Interviewer: The target is an OmpA family protein from Burkholderiaceae: MVCLLTFAALAGCQTTPVHGLTAEQVAALKSEGFTQTDEGWEFGLSDKVLFDTDEFVIHDAARETVARIGRTLVKVGLNRVSVYGYTDSVGSDTYNEQLSAHRADAVADVLVEAGMQRAGIQTIGAGKRNPVADNSTPAGRAQNRRVAIVISTR

The starting minibinder is: NLILLIQLIQVQRQIRRLRRQARPLKRQRRRVAAQLARVRAQRRGGGNSSQARRREAQLEAQEQRIFQQQLPIYRQLRQLYAQARQLRARIAA

Predicted structure:
């Protein structure tokens, strides 16, 4: 039948994903707001949303967003994630890498409280690497100050 | 329960005390970062002497010392905020 032939051509992409994410897993990531990248799936949160003025303490509302993501990842069997902290370009590389690492760890702690195993979470303090906006403007620097939760499709 | 409320008030007081200690460190770090930006701009504009490189390294070391002072304060704040959340949940139950 024509629908079966058309579906068979597309089903080769749908029924046997080469890199191991099921349709359910992809749907869950999309529902939480993850976007697809060349290396997998990524969800970003700005530091303004995540952290109070105390730099390592996550706002209560942002805690719930991270916890909900963690519960969803556990529910669909996505046990391995990377959490990247990023900064703007202001300050030394060492300070920014250390600050961003501690911020990534704070997000990881919430994912663990939501049910993820700590061994499955890699935290990376990327510092000022990989800017997503112009560091010469205040608005661009604010966008670069962020934490990303990353699912790699290897 | 009155015991839980007293404990929450004590935790909140400790949080306020630590936040006051953190505030001057945030200001000091901003000043160092601004000085570092100026030195880096001088180096790009042709002021790339050994003196300018040494000044940059000194400012980076100062920023690291500030971080080492910030770190125990922020670790304690994380613990206190967790305690406050637990106490609020117990009071609400």
């Amino acid at each position: 039948m024509v629908c079966l032939l058309t579906f068979a051509a597309l089903a080769g992409c749908q029924t046997t994903p080469v890199h191991g994410l099921t349709a359910e897993q992809v749907a869950a990531l999309k529902s939480e707001g993850f976007t697809q990248t060349d290396e997998g799936w990524e969800f970003g949160l700005s530091d303004k949303v995540l952290f109070d003025t105390d730099e390592f303490v996550i706002h209560d509302a942002a805690r719930e967003t991270v916890a909900r993501i963690g519960r969803t990842l556990v529910k669909v069997g996505l046990n391995r994630v990377s959490v990247y902290g990023y900064t703007d370009s202001v300050g030394s590389d060492t300070y920014n890498e250390q600050l961003s690492a501690h911020r990534a760890d704070a997000v990881a702690d919430v994912l663990v409280e939501a049910g993820m195993q700590r061994a499955g979470i890699q935290t990376i303090g990327a510092g000022k690497r990989n800017p997503v906006a112009d560091n010469s403007t205040p608005a661009g620097r604010a966008q670069n100050r962020r934490v990303a939760i990353v699912i790699s499709t290897r | 329960n009155l015991i839980l409320l007293i404990q929450l008030i004590q935790v909140q007081r400790q949080i306020r005390r630590l936040r006051r200690q953190a505030r001057p460190l945030k200001r000091q770090r901003r000043r160092v970062a601004a000085q570092l930006a100026r030195v880096r701009a001088q180096r790009r504009g042709g002021g790339n002497s050994s003196q300018a490189r040494r000044r940059e390294a000194q400012l980076e070391a100062q920023e690291q010392r500030i971080f080492q002072q910030q770190l125990p304060i922020y670790r304690q704040l994380r613990q206190l905020y967790a305690q406050a959340r637990q106490l609020r949940a117990r009071i609400a139950a």

Designer: Every structure and outcome here is a computed prediction, with no experimental confirmation.

Interviewer: The first round changes the binder's arginine 29 to leucine and phenylalanine 67 to asparagine. What happens?

Designer: The modelled interface deteriorates sharply, and no reliable pose emerges. In the starting design, Arg29 on the first helix hydrogen-bonds to the target's Val90 backbone and rests against its Tyr95. Phe67, on the second helix, lies against target Phe56, Tyr95, Gln98 and His102. Either loss could be responsible.

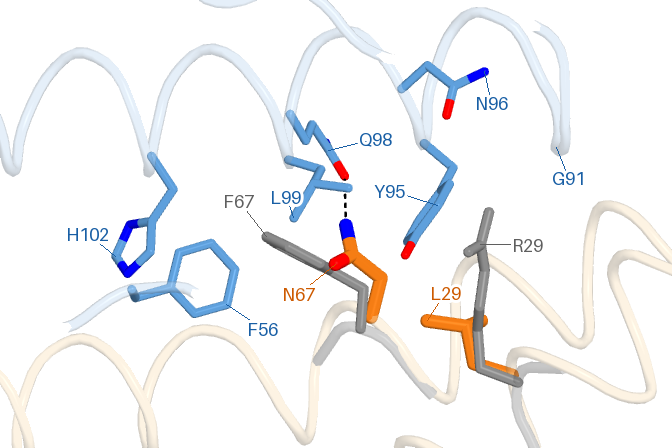
Phenylalanine 67 to asparagine and arginine 29 to leucine near target Phe56, Tyr95 and His102, with old side chains gray, new ones orange and target residues blue. In every panel, a dashed line is a polar contact in that particular model; the text counts only contacts that most of the models share.

Interviewer: What about arginine 29 to glutamate, with arginine 78 to tyrosine?

Designer: Again the deterioration is large, with no dependable pose. Glutamate cannot donate Arg29's hydrogen bond, and tyrosine cannot replace Arg78's salt bridge to target Asp109. The starting design remains the running best.

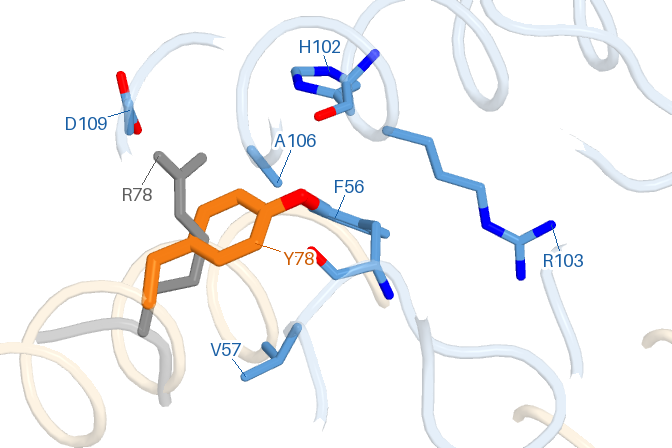
Arginine 78 to tyrosine near target Val57, His102 and Asp109.

Interviewer: Next come phenylalanine 67 to methionine, glutamine 70 to methionine and tyrosine 81 to glutamine.

Designer: The modelled interface holds level, so none is kept. Met67 fits against target Tyr95, Gln98 and Leu99, suggesting that a flexible hydrophobe can stand in for the ring. Position 70 trades a hydrogen bond with target Tyr95 for contact with Asp54, and position 81 loses most of its contact with target Val57.

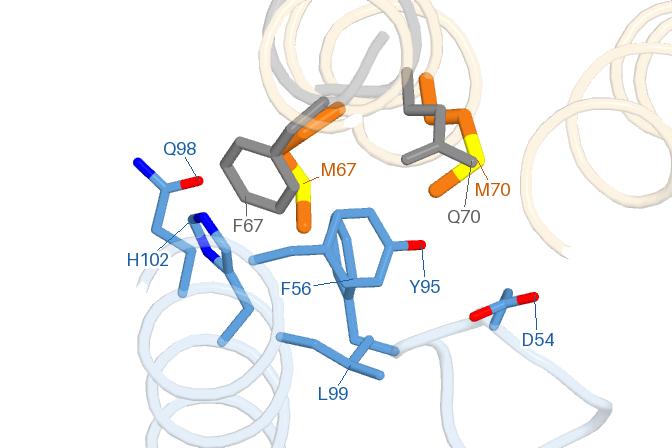
Phenylalanine 67 and glutamine 70 to methionine near target Asp54, Tyr95, Gln98 and Leu99.

Interviewer: And arginine 29 to alanine, with arginine 85 to lysine?

Designer: That brings a steep deterioration and no trustworthy pose. Lysine keeps the positive charge at 85, beside target Arg63, while alanine removes nearly all of Arg29's side chain. The latter seems the likelier cause, though it isn't isolated.

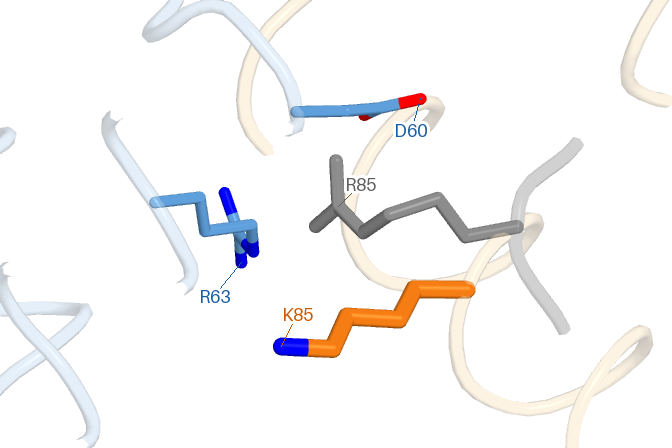
Arginine 85 to lysine near target Asp60 and Arg63.

Interviewer: How do arginine 29 to lysine and glutamate 60 to arginine fare?

Designer: The modelled interface deteriorates heavily. Lys29 forms a salt bridge with target Glu55 and a hydrogen bond to Tyr95, but lets go of the Val90 backbone. The binder's new Arg60 still touches target Ser92, while its Gln70 loses target Tyr95 and its Arg88 loses target Asp60. Positive charge at 29 may not be enough without arginine's reach and shape.

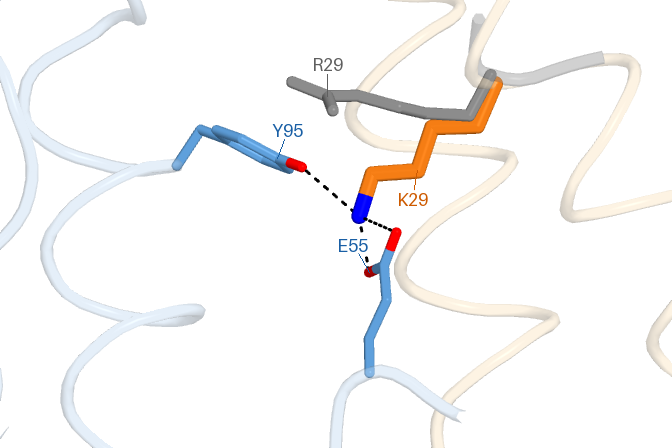
Arginine 29 to lysine near target Glu55 and Tyr95, with the old binder laid onto the new pose.

Interviewer: Now tyrosine 74 to asparagine and arginine 78 to alanine.

Designer: The modelled interface improves, making this the running best. Tyr74 lay across target Asp54, Glu55 and Phe56. The smaller Asn74 stays against the latter two and hydrogen-bonds to the Phe56 backbone, which plausibly suits this loop. Ala78 gives up the salt bridge to target Asp109, and the binder's Phe67 gains contact with target Leu99. Both mutations carry forward and share the credit.

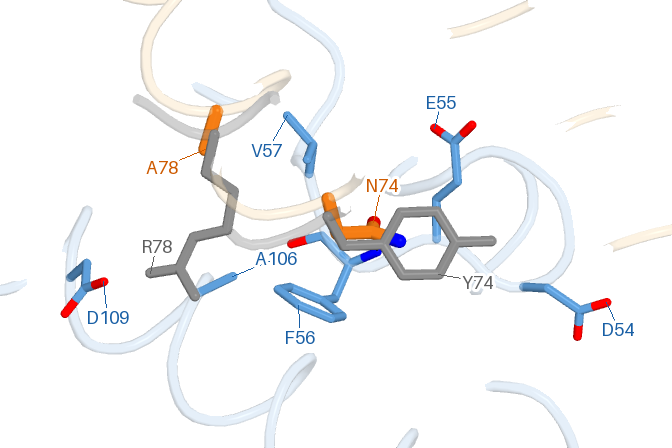
Tyrosine 74 to asparagine and arginine 78 to alanine near target Glu55, Phe56 and Asp109.

Interviewer: What follows from leucine 36 to threonine, glutamate 60 to aspartate and glutamate 63 to tryptophan?

Designer: A large deterioration. Leu36 covered target Gly91 and Ser92, whereas Thr36 makes no lasting contact. Glu63 hydrogen-bonded to that serine, including its backbone, but Trp63 only leans on target Tyr95. The binder's Asp60 does bond to the serine, yet Arg29 loses target Val90 and Tyr95. The hold on this loop appears to loosen.

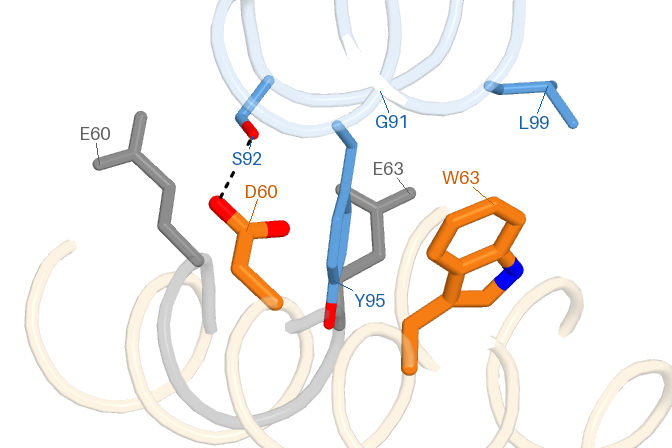
Glutamate 63 to tryptophan and glutamate 60 to aspartate near target Gly91, Ser92 and Tyr95.

Interviewer: Take glutamine 70 to histidine, leucine 71 to glutamine and asparagine 74 to arginine.

Designer: The modelled interface is essentially unchanged, and the running best stays. His70 bonds to target Glu55 instead of Tyr95. Gln71 swaps contact with target Phe56 and His102 for a hydrogen bond to the histidine. Arg74 pairs with target Glu55 and bonds to Tyr95 and the Asp54 backbone. These new polar contacts may merely offset those surrendered.

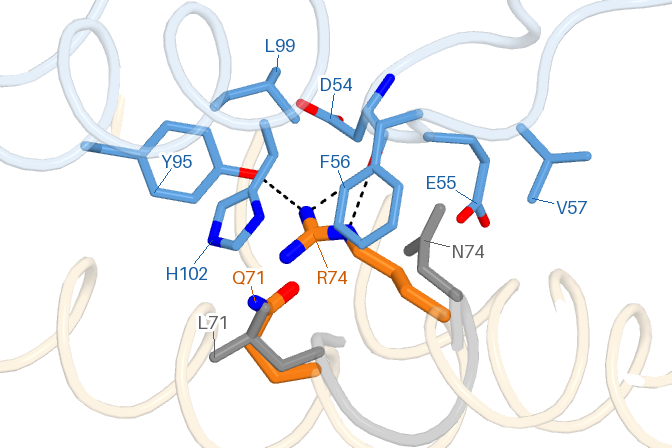
Asparagine 74 to arginine and leucine 71 to glutamine near target Asp54, Glu55, Tyr95 and His102.

Interviewer: What about glutamine 64 to aspartate and phenylalanine 67 to isoleucine?

Designer: The modelled interface deteriorates drastically, leaving the pose unresolved. Gln64 hydrogen-bonded to target Gln98, which the shorter aspartate may not reach. Isoleucine is hydrophobic but branches near the backbone, so it may fit the target's helix less well than phenylalanine or methionine.

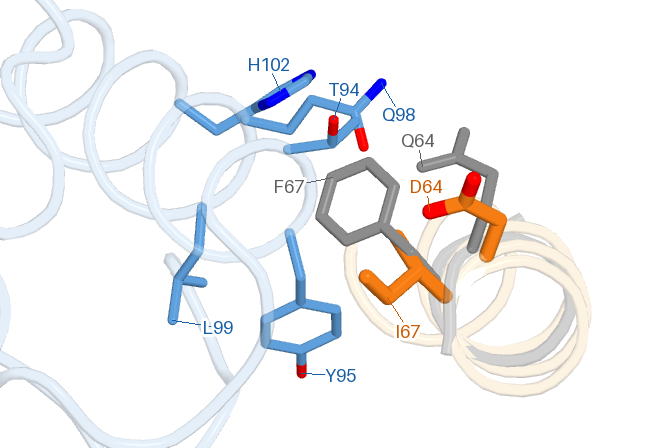
Phenylalanine 67 to isoleucine and glutamine 64 to aspartate near target Tyr95 and Gln98, with the variant laid onto the earlier pose.

Interviewer: Then arginine 29 to methionine, with asparagine 74 to serine?

Designer: Here too the deterioration is severe. Met29 retains contact with target Tyr95 but loses the Val90 hydrogen bond and the Asp54 salt bridge that Arg29 makes in the running best. Ser74 touches target Phe56 without bonding to its backbone. Hydrophobic contact seems a poor substitute for those polar links.

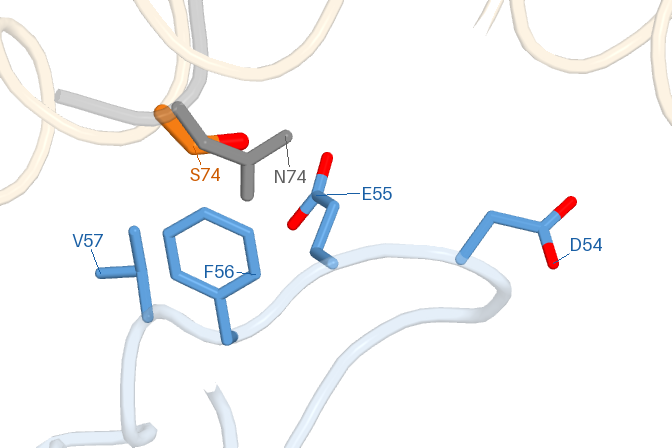
Asparagine 74 to serine near target Asp54, Glu55 and Phe56.

Interviewer: This round has arginine 19 to lysine, glutamine 62 to glutamate and tyrosine 81 to alanine.

Designer: The modelled interface improves, and all three enter the running best. Arg19 paired with target Asp52, and Lys19 reaches Glu55 as well. Position 62 has no stable target contact either way, and Ala81 only grazes target Val57. Meanwhile, binder Lys26 gains a hydrogen bond to the target's Thr53 backbone, and Gln70 gains one to Asp54. The acidic loop looks better engaged, though no single mutation can claim that.

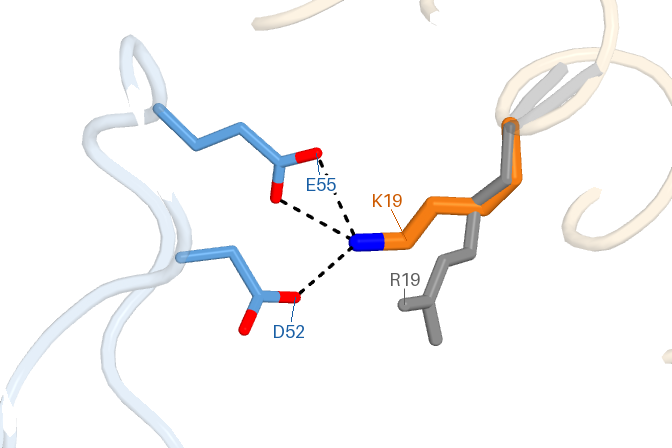
Arginine 19 to lysine near target Asp52 and Glu55.

Interviewer: How about lysine 26 to serine, asparagine 74 to tyrosine and alanine 81 to leucine?

Designer: The modelled interface deteriorates. Ser26 loses lysine's bond to the target's Thr53 backbone and its salt bridge with Glu55. Tyr74 covers the loop but lacks asparagine's bonds to the target's Asp54 and Phe56 backbones. Leu81 restores contact with target Val57, apparently too little to compensate.

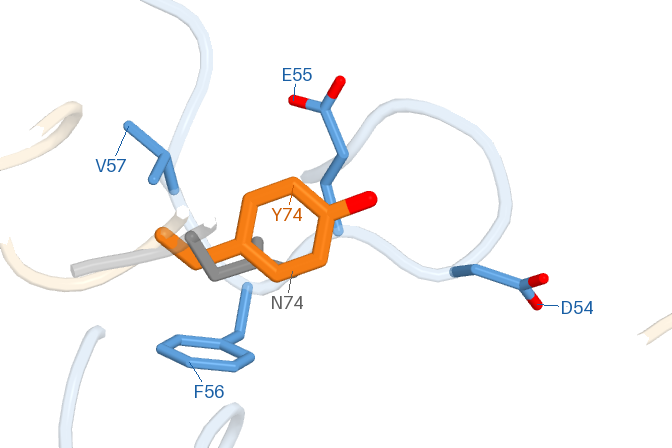
Asparagine 74 to tyrosine near target Asp54, Glu55 and Phe56.

Interviewer: And lysine 19 to tyrosine, glutamine 64 to threonine and phenylalanine 67 to serine?

Designer: The result is a major deterioration, without a credible pose. Tyrosine has no positive charge to offer target Asp52 and Glu55, while the small threonine and serine probably leave target Gln98 and Tyr95 poorly covered.

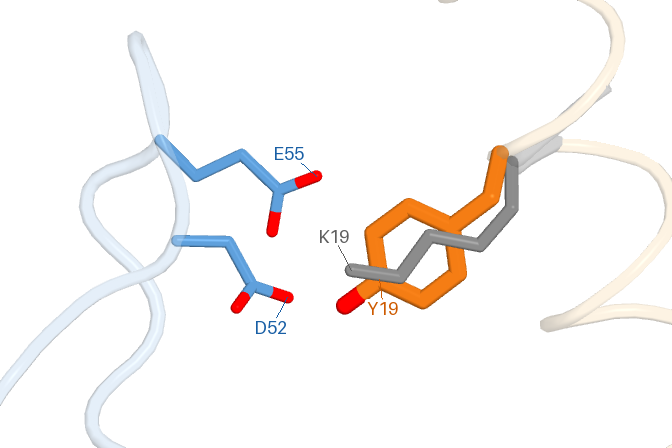
Lysine 19 to tyrosine near target Asp52 and Glu55, with the variant laid onto the earlier pose.

Interviewer: What do glutamine 68 to arginine and leucine 71 to glutamate do?

Designer: They leave the modelled interface about where it was, and aren't kept. Gln68 only brushed target Gln98, and Arg68 finds no regular partner. Glu71 leaves target Phe56 but touches and hydrogen-bonds to His102. Like the earlier glutamine, it suggests that 71 tolerates polar side chains that reach this histidine.

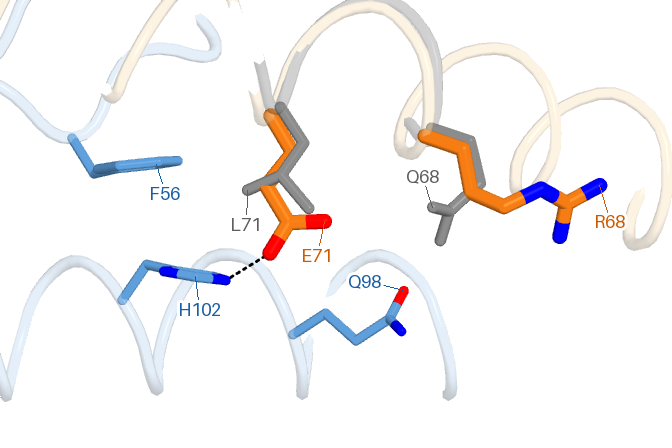
Leucine 71 to glutamate and glutamine 68 to arginine near target Phe56, Gln98 and His102.

Interviewer: Next are lysine 19 to arginine, alanine 33 to phenylalanine and glutamine 64 to asparagine.

Designer: The modelled interface deteriorates greatly, and the mutated residues' own contacts don't explain it. Arg19 keeps its salt bridges, Asn64 still bonds to target Gln98, and Phe33 presses on target Val90 and Gly91, which alanine hardly reached. However, binder Arg29 loses the Val90 backbone and Gln70 loses target Tyr95. Bulk at 33 may displace the arginine.

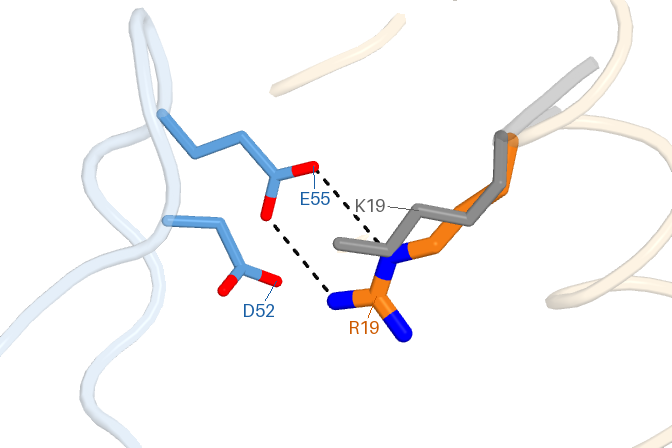
Lysine 19 to arginine near target Asp52 and Glu55.

Interviewer: What about alanine 33 to arginine, arginine 40 to serine and arginine 88 to leucine?

Designer: The modelled interface deteriorates. Arg33 pairs with target Asp88 but sits near the like-charged target Arg141 and Arg145. Ser40 drops a hydrogen bond to the target's Gly91 backbone, and Leu88 drops the salt bridge to target Asp60. Binder Arg29 again loses target Val90, consistent with crowding from 33.

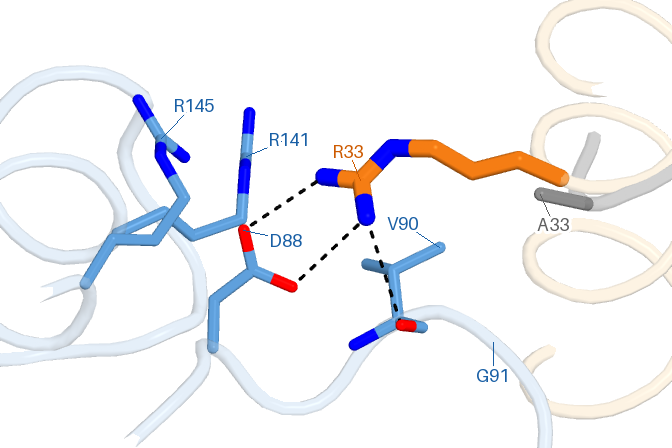
Alanine 33 to arginine near target Asp88, Val90, Arg141 and Arg145.

Interviewer: Which design comes out best overall?

Designer: The one from round eleven, carrying arginine 19 to lysine, glutamine 62 to glutamate, tyrosine 74 to asparagine, arginine 78 to alanine and tyrosine 81 to alanine. Its modelled interface is confidently predicted and greatly improved over the start.

Its sequence is: NLILLIQLIQVQRQIRRLKRQARPLKRQRRRVAAQLARVRAQRRGGGNSSQARRREAQLEAEEQRIFQQQLPINRQLAQLAAQARQLRARIAA

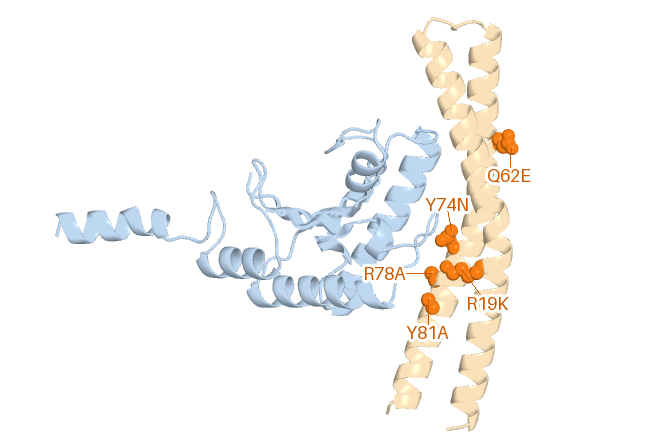
The final complex, with the target pale blue, the binder pale orange and side chains that differ from the start as orange spheres.

Interviewer: So what does this target want from a binder?

Designer: The predictions favor arginine at binder position 29, linking the target's Asp54, Val90 backbone and Tyr95. Every variant replacing it deteriorates sharply, though always alongside another mutation. Leu36, Arg40 and Glu63 hold the target's neighboring Gly91 and Ser92.

For the target's acidic loop, from Asp52 to Phe56, they favor positive charges at binder positions 19 and 26, and backbone hydrogen bonding from 74, as asparagine provides. Against the target's Tyr95 and Gln98, they favor phenylalanine or perhaps methionine at 67, with glutamine at 64. Binder positions 70 and 71 are more forgiving, and alanine suffices at 78 and 81.

The changes to avoid appear to be bulk at 33, shorter side chains at 64, small polar or branched residues at 67, and anything that pulls Arg29 off the target's Val90 backbone.